The starting design is an 80-residue helical minibinder directed at an HTH marR-type domain-containing protein from Actinomycetota.

Target sequence: MELTVLFDQLVRFETELWNAVDARLRRDFQLPLARFEPMKAIDEVPSCRVQDIAARLSITIGGTSKLVDRIESAGHCRRVANPRDRRSSLIELTPRGRRLLVEAGRAFDEELATRIGSAVTPRQLAQFTSVLERLRAHSAAVDGPGPLTAAAAGRSDIA

Starting sequence: SSVPPERAKELIERGQYLAMRIYRLGFGEAQAAEVNRALASLSRDEARVLLEAMVRQIGYSFDLPELARKFAAYWADYLR

Computed backbone of the complex, before any changes:
Amino acid sequence: MELTVLFDQLVRFETELWNAVDARLRRDFQLPLARFEPMKAIDEVPSCRVQDIAARLSITIGGTSKLVDRIESAGHCRRVANPRDRRSSLIELTPRGRRLLVEAGRAFDEELATRIGSAVTPRQLAQFTSVLERLRAHSAAVDGPGPLTAAAAGRSDIA
Amino acid sequence: SSVPPERAKELIERGQYLAMRIYRLGFGEAQAAEVNRALASLSRDEARVLLEAMVRQIGYSFDLPELARKFAAYWADYLR
Repeated sequence: MELTVLFDQLVRFETELWNAVDARLRRDFQLPLARFEPMKAIDEVPSCRVQDIAARLSITIGGTSKLVDRIESAGHCRRVANPRDRRSSLIELTPRGRRLLVEAGRAFDEELATRIGSAVTPRQLAQFTSVLERLRAHSAAVDGPGPLTAAAAGRSDIA
Repeated sequence: SSVPPERAKELIERGQYLAMRIYRLGFGEAQAAEVNRALASLSRDEARVLLEAMVRQIGYSFDLPELARKFAAYWADYLR
């Protein structure tokens, strides 16, 4: 397999998977995947700040801040004072946000099982995951400061 | 108006790809250049298909309608 073909397949599959999961969450919960991902990060990161969400999801801080505003407007999270640093806010899920995350998380997992888990054996999946981990570690080693870190540092944020 | 359906599907997928890159990397001079390079070999009708798909992905799929409006304004000639 030519490496150019592999590159194309990876990009296409990621886009297709995103859109499929997004369609499922919108259908069943009126919840864009773009909001689900930050909500999951808020739940998983203690003392969560916007920059923590951005780093975890490998997206820009400006885009993340806009998404947090929309999640808060929907009643699923809130910004609260950060006692350790007045320059930043902490973000926490509301009880409604937590309940939505749990139910949408079930649908998210089901869609991944359908799109990925049902298409390959458990052994094939484990091998694929191992290869991806190796590729990501190698990419980090080749670049020094990671490509995502360098990319974020070198761009103006229009969001 | 004269983009065949199979070509239009390809251009929509390319627009969605570019939107994903902007979502992950942010929008700046490098991303503007990437979009402009994708447009360089396209007819006006083809460029419109790609750009509309990109803007729709940002505004609808990523739930960032204000950013989508900024991008629509940035490439307004192609979206008219």

The binder's first helix lies along the target helix carrying Val11, Glu14 and Trp18. Its third helix meets target Asn19 and Arg26, and the following loop and fourth helix reach target Arg35, Lys66 and Arg70.

All structures and effects here come from computational prediction, not measurement. Each design makes substitutions in the binder's parent sequence, meaning the best one so far.

## Design 1: Tyr17→Arg + Tyr78→Arg

Tyr17, in the first helix, packs against target Val11, while Tyr78 has no steady contact. Predicted affinity rises sharply, and this variant becomes the parent sequence.

Arg17 lies across target Val11, Arg12 and Thr15, while Arg78 stays off the interface. The broader packing may outweigh both the like charge of target Arg12 and its lost salt bridge to binder Glu13, though neither substitution is tested alone.

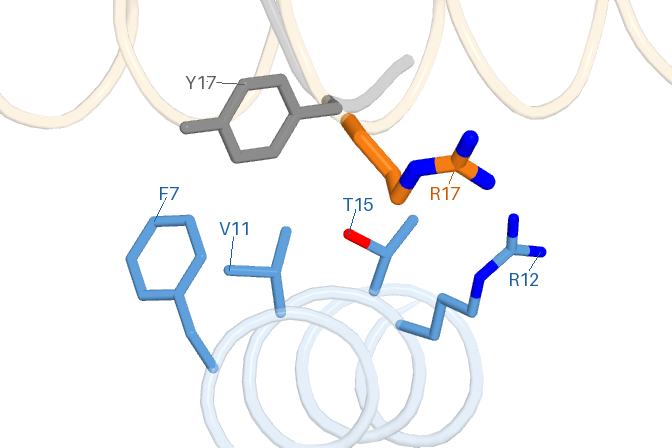
Tyr17→Arg near target Val11, Arg12 and Thr15, with the old side chain gray, the new one orange and target residues blue. Here and below, any dashes link polar atoms that lie close in one sampled model; only those that persist from model to model count as bonds in the text.

## Design 2: Phe62→Tyr + Leu67→Glu

Phe62, in the third helix, rests on target Trp18, and binder Leu67 has no steady contact. Binding-wise, the variant is predicted to be badly impaired.

Tyr62 still meets Trp18, and Glu67 grazes target Lys66. Burying a hydroxyl or replacing a hydrophobic helix residue with an acid could be costly, but the contacts show no clear cause.

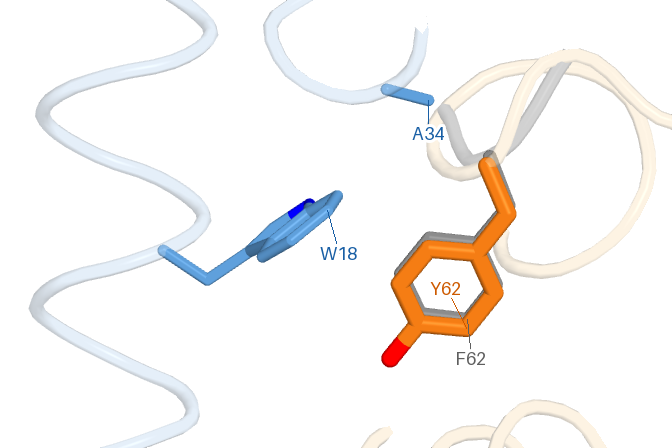
Phe62→Tyr beside target Trp18 and Ala34.

## Design 3: Arg17→Trp + Glu29→Pro

Arg17 spans target Val11, Arg12 and Thr15, while Glu29, in the second helix, brushes target Asp157 and Ile158. The computed call on this pair is strongly unfavorable.

Trp17 packs on target Phe7 and Val11, leaving Arg12 and Thr15, and Pro29 packs on Ile158. Binder Tyr23 also loses target Trp18. The shifted packing or proline's strain on a helix may be responsible.

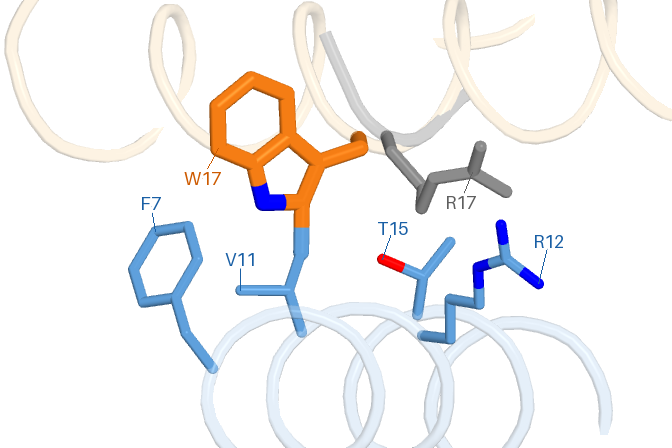
Arg17→Trp among target Phe7, Val11, Arg12 and Thr15.

## Design 4: Tyr23→Thr + Leu25→Asn

In the first helix, Tyr23 packs against target Trp18 and Ile59, and Leu25 skims target Thr60. In the model, the pair seems highly unfavorable to binding.

Thr23 hardly reaches target Ser58 and Ile59, and Asn25 only grazes target Arg155. Binder Arg24 loses its hydrogen bond to the target Leu57 backbone. Threonine is probably too small to replace the ring, although Asn25 may share the blame.

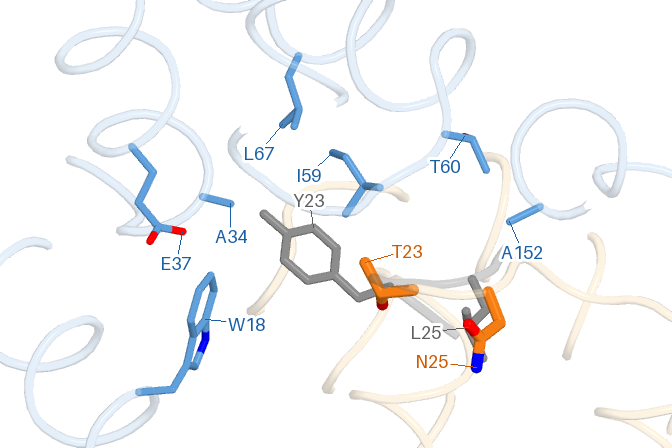
Tyr23→Thr + Leu25→Asn, with target residues including Trp18, Ile59 and Thr60.

## Design 5: Arg17→Ala + Glu66→Gln

Arg17 covers the patch around target Val11, and Glu66, in the fourth helix, forms a salt bridge with target Lys66. The pair is worth a look because it greatly impairs predicted binding.

Both new residues keep only glancing contact, and binder Gln16 loses its hydrogen bond to target Asn19. Reduced packing and the missing charge pair could each contribute.

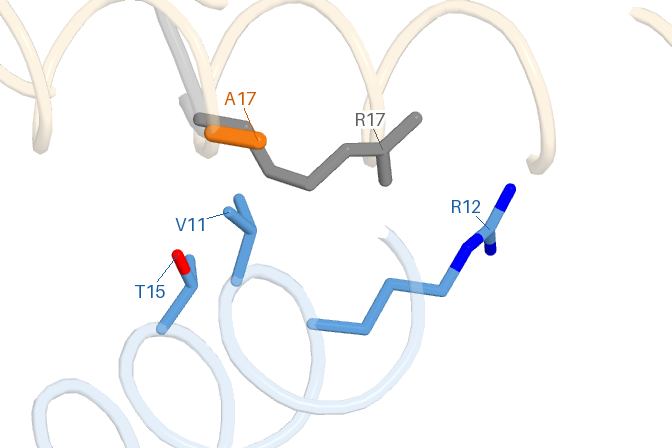
Arg17→Ala near target Val11, Arg12 and Thr15.

## Design 6: Leu67→Met

Binder Leu67, in the fourth helix, has no lasting contact with the target. The variant is expected to bind about as strongly as the parent sequence, which is retained.

Met67 makes no steady contact either, so this exchange of similar hydrophobic side chains probably leaves the interface undisturbed.

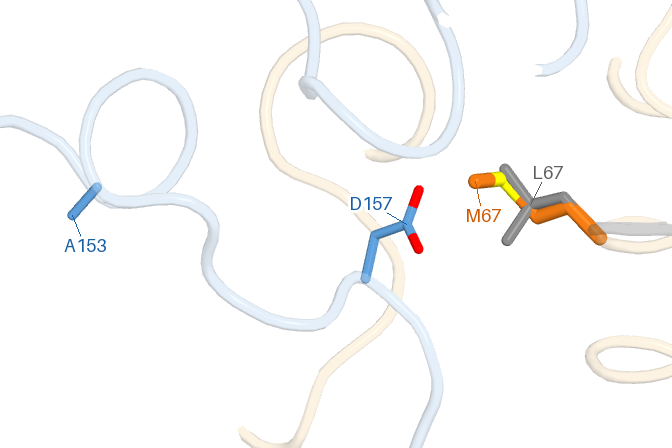
Leu67→Met with target Ala153 and Asp157.

## Design 7: Glu29→Arg

Glu29 lightly touches Asp157 and Ile158 in the target's tail. Predicted affinity rises, and the substitution is carried forward.

Arg29 only brushes Ile158, while binder Glu66 switches its salt bridge from target Lys66 to Arg70. Removing an acid near Asp157 might help in this background, but such faint contacts do not explain the gain.

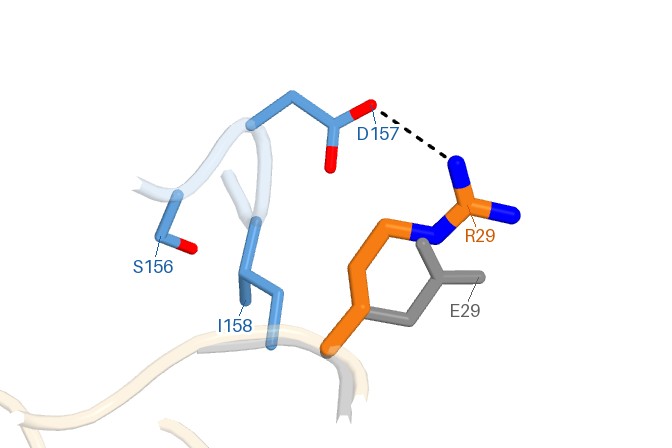
Glu29→Arg near target Ser156, Asp157 and Ile158.

## Design 8: Leu64→Gln + Trp75→Phe

Leu64, in the loop before the fourth helix, packs on target Gly63 and Leu67, while Trp75 is off the interface. Modelled binding is improved, and both substitutions join the parent sequence.

Gln64 stays against Gly63 and hydrogen-bonds to its backbone, which leucine's side chain cannot do. Binder Asp63 gains packing on target Leu67, and binder Glu66 on target Lys66. The new bond is a plausible cause, though Phe75, still without steady contact, could act through the fold.

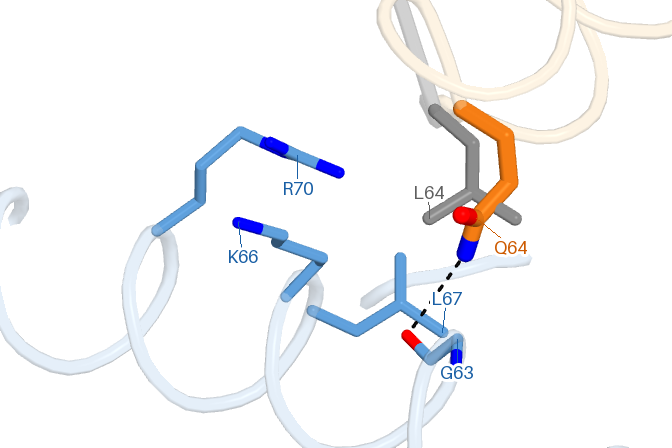
Leu64→Gln among target Gly63, Lys66, Leu67 and Arg70.

## Design 9: Arg17→Trp + Glu66→Asp

Arg17 lies over target Val11, Arg12 and Thr15, and Glu66 packs on target Lys66 while pairing with Arg70. The prediction for this combination is unfavorable.

Trp17 again trades Arg12 and Thr15 for target Phe7, and binder Met20 loses target Glu14. The shorter Asp66 pairs with Lys66 instead of Arg70. Either rearrangement could account for the decline.

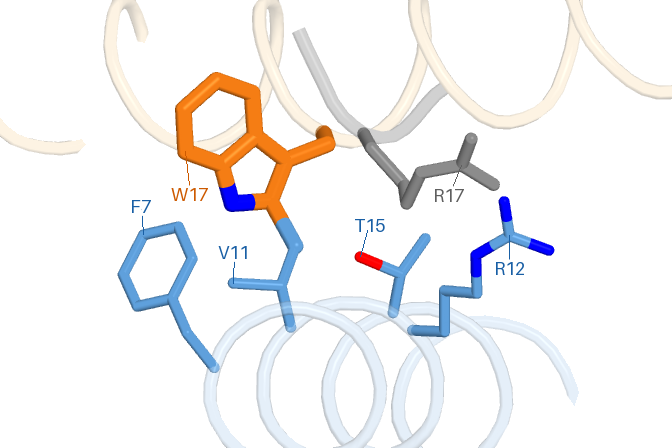
Arg17→Trp with target Phe7, Val11, Arg12 and Thr15.

## Design 10: Glu6→Ala + Arg17→Trp

Glu6, early in the first helix, has no steady contact, while Arg17 holds its patch around target Val11. Placed in the parent sequence, the pair is predicted to be unfavorable to binding.

Ala6 remains off the interface, and Trp17 sits on target Phe7 and Val11. Binder Met20 again loses target Glu14, and binder Glu13 regains target Arg12 but nears target Glu16, a like charge. Trp17, common to three losing designs, is the likelier culprit, although it never appears alone.

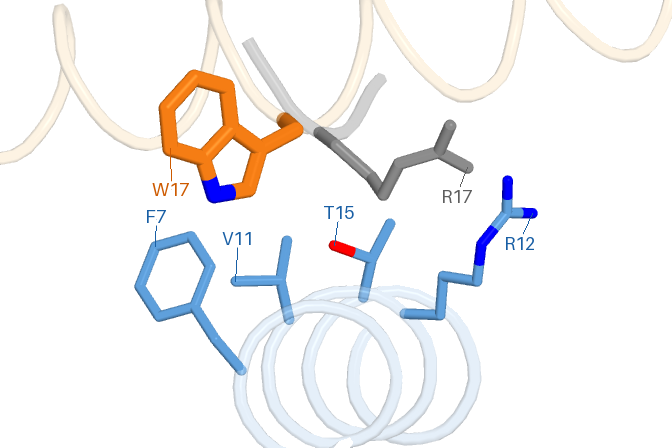
Arg17→Trp alongside target Phe7, Val11, Arg12 and Thr15.

## Design 11: Arg29→Met + Gln57→His

Arg29 grazes target Ile158, and Gln57, in the third helix, hydrogen-bonds to target Asn19. This pair is notable for weakening computed binding.

Met29 packs on Ile158, but His57 scarcely touches Asn19, and binder Met20 loses target Glu14. The rigid ring may be unable to reproduce glutamine's hydrogen bond, with packing on the tail a poor replacement.

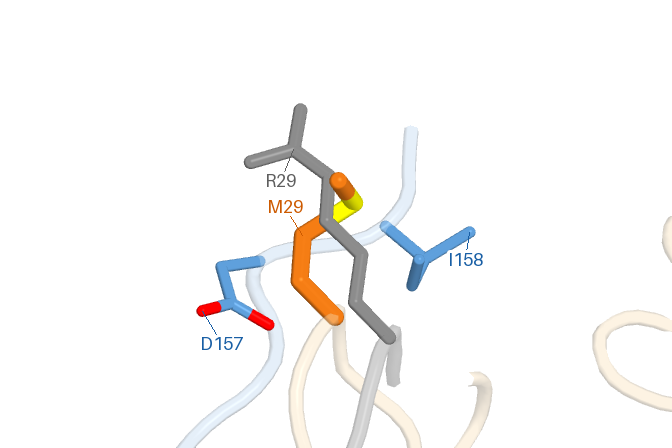
Arg29→Met near target Asp157 and Ile158.

## Design 12: Glu66→Val

Glu66 rests on target Lys66 and forms a salt bridge with target Arg70. The variant is predicted to bind less strongly than the parent sequence.

Val66 holds neither contact. As the only change, it suggests that this basic patch favors a long acidic side chain, in keeping with the losing designs containing Gln66 and Asp66.

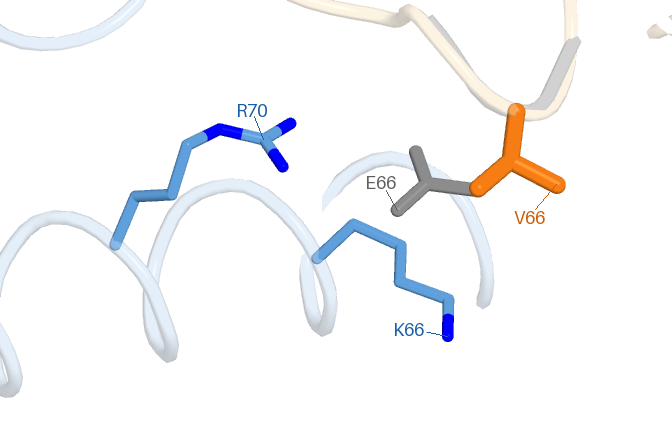
Glu66→Val opposite target Lys66 and Arg70.

## Design 13: Tyr23→Arg

Tyr23 sets its ring against target Trp18 and Ile59. For this variant, predicted affinity falls.

Arg23 keeps both contacts and adds a salt bridge to target Glu37. However, binder Arg24 and Gln64 lose their hydrogen bonds to the target backbone, and binder Met20 loses target Glu14. The aromatic ring probably seats the binder better than either arginine or threonine.

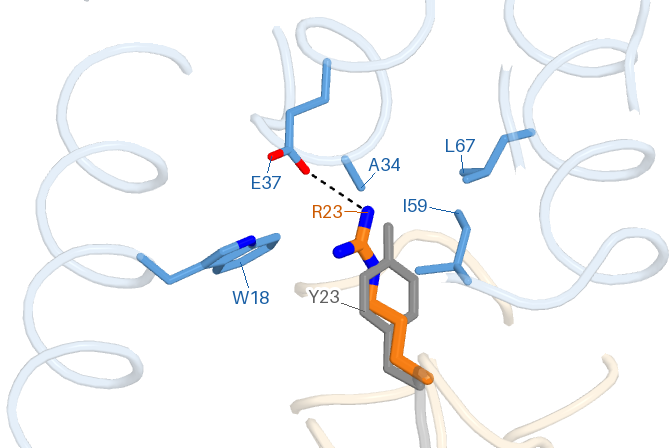
Tyr23→Arg with target residues including Trp18, Glu37 and Ile59.

## Design 14: Arg29→Gln + Tyr60→His

Arg29 skims target Ile158, while Tyr60, in the third helix, packs on target Arg26 and hydrogen-bonds to it, partly through backbone. Modelled binding is essentially unchanged, and the parent sequence stays.

His60 preserves all these interactions, so another polar ring seems adequate. Gln29 has no steady contact, but there was little to lose.

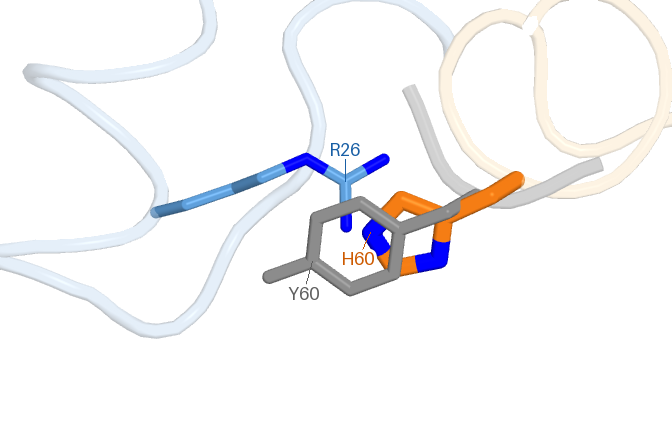
Tyr60→His beside target Arg26.

## Design 15: Arg24→Ser + Asp63→Pro

Arg24 pairs with target Glu14 and hydrogen-bonds to the target Leu57 backbone. Asp63, in the loop, forms salt bridges with target Arg35 and Arg70, plus a backbone hydrogen bond to Arg70. The computed verdict is strongly unfavorable.

The variant cannot be placed reliably on the target, so its contacts are unknown. Removing two charged anchors is a likely cause, but their shares cannot be separated.

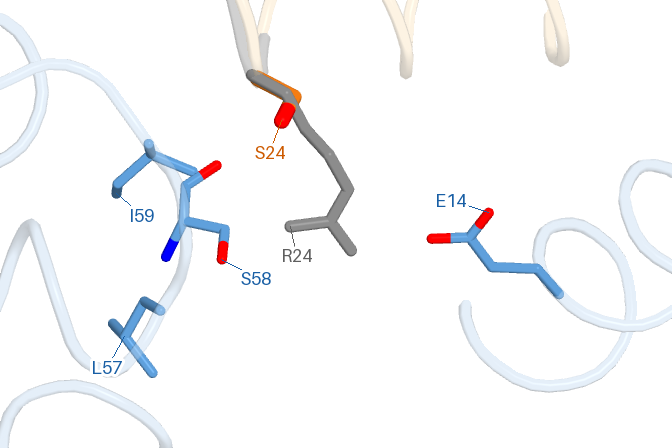
Arg24→Ser, with the variant laid onto the earlier design's pose near target Glu14, Leu57, Ser58 and Ile59.

## Design 16: Arg29→Glu + Ala33→Arg

In the second helix, Arg29 brushes target Ile158 and Ala33 has no steady contact. The pair seems inconsequential for predicted binding and is not kept.

Neither new residue holds a target contact. Arg33 might offset the restored acid, or position 29 may matter less in this background; the contacts do not settle it.

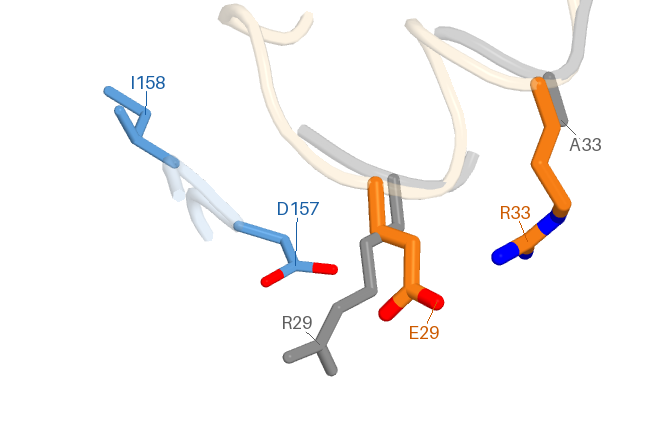
Arg29→Glu + Ala33→Arg with target Asp157 and Ile158.

## The resulting binder

Design 8 is the best overall, carrying Tyr17→Arg + Glu29→Arg + Leu64→Gln + Trp75→Phe + Tyr78→Arg. Its interface is modelled with confidence, and its predicted binding is far better than that of the starting design.

Final sequence: SSVPPERAKELIERGQRLAMRIYRLGFGRAQAAEVNRALASLSRDEARVLLEAMVRQIGYSFDQPELARKFAAYFADRLR

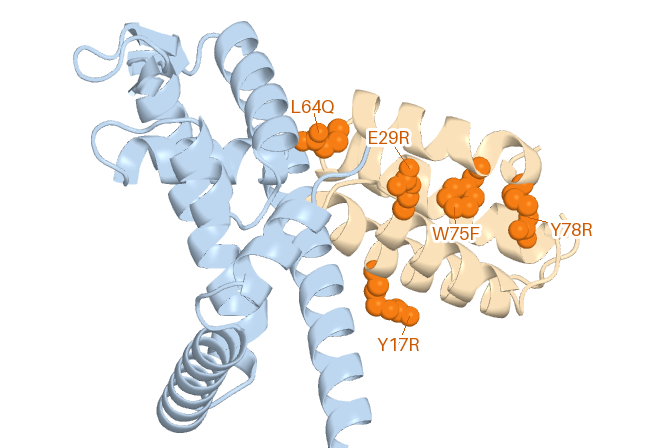
The final complex, with the target pale blue, the binder pale orange and side chains that differ from the start as orange spheres.

## What the target wants

The predictions favor hydrophobic packing around target Trp18, supplied by binder Met20, Tyr23 and Phe62, with arginine at binder position 17 reaching across target Val11, Arg12 and Thr15. They also favor complementary charges: binder Arg24 for target Glu14, and binder Asp63 and Glu66 for target Arg35, Lys66 and Arg70. Glutamines at binder positions 16 and 57 hydrogen-bond to target Asn19, and one at 64 to the target Gly63 backbone. Tyrosine or histidine at binder position 60 suits target Arg26.

The clearest changes to avoid, each tested alone, are Tyr23→Arg and Glu66→Val. Evidence from paired substitutions also argues against tryptophan or alanine at position 17, histidine at 57, and removing Arg24 and Asp63 together. New contacts with the target's tail, or an extra salt bridge, bring no predicted benefit when established contacts are lost along the way.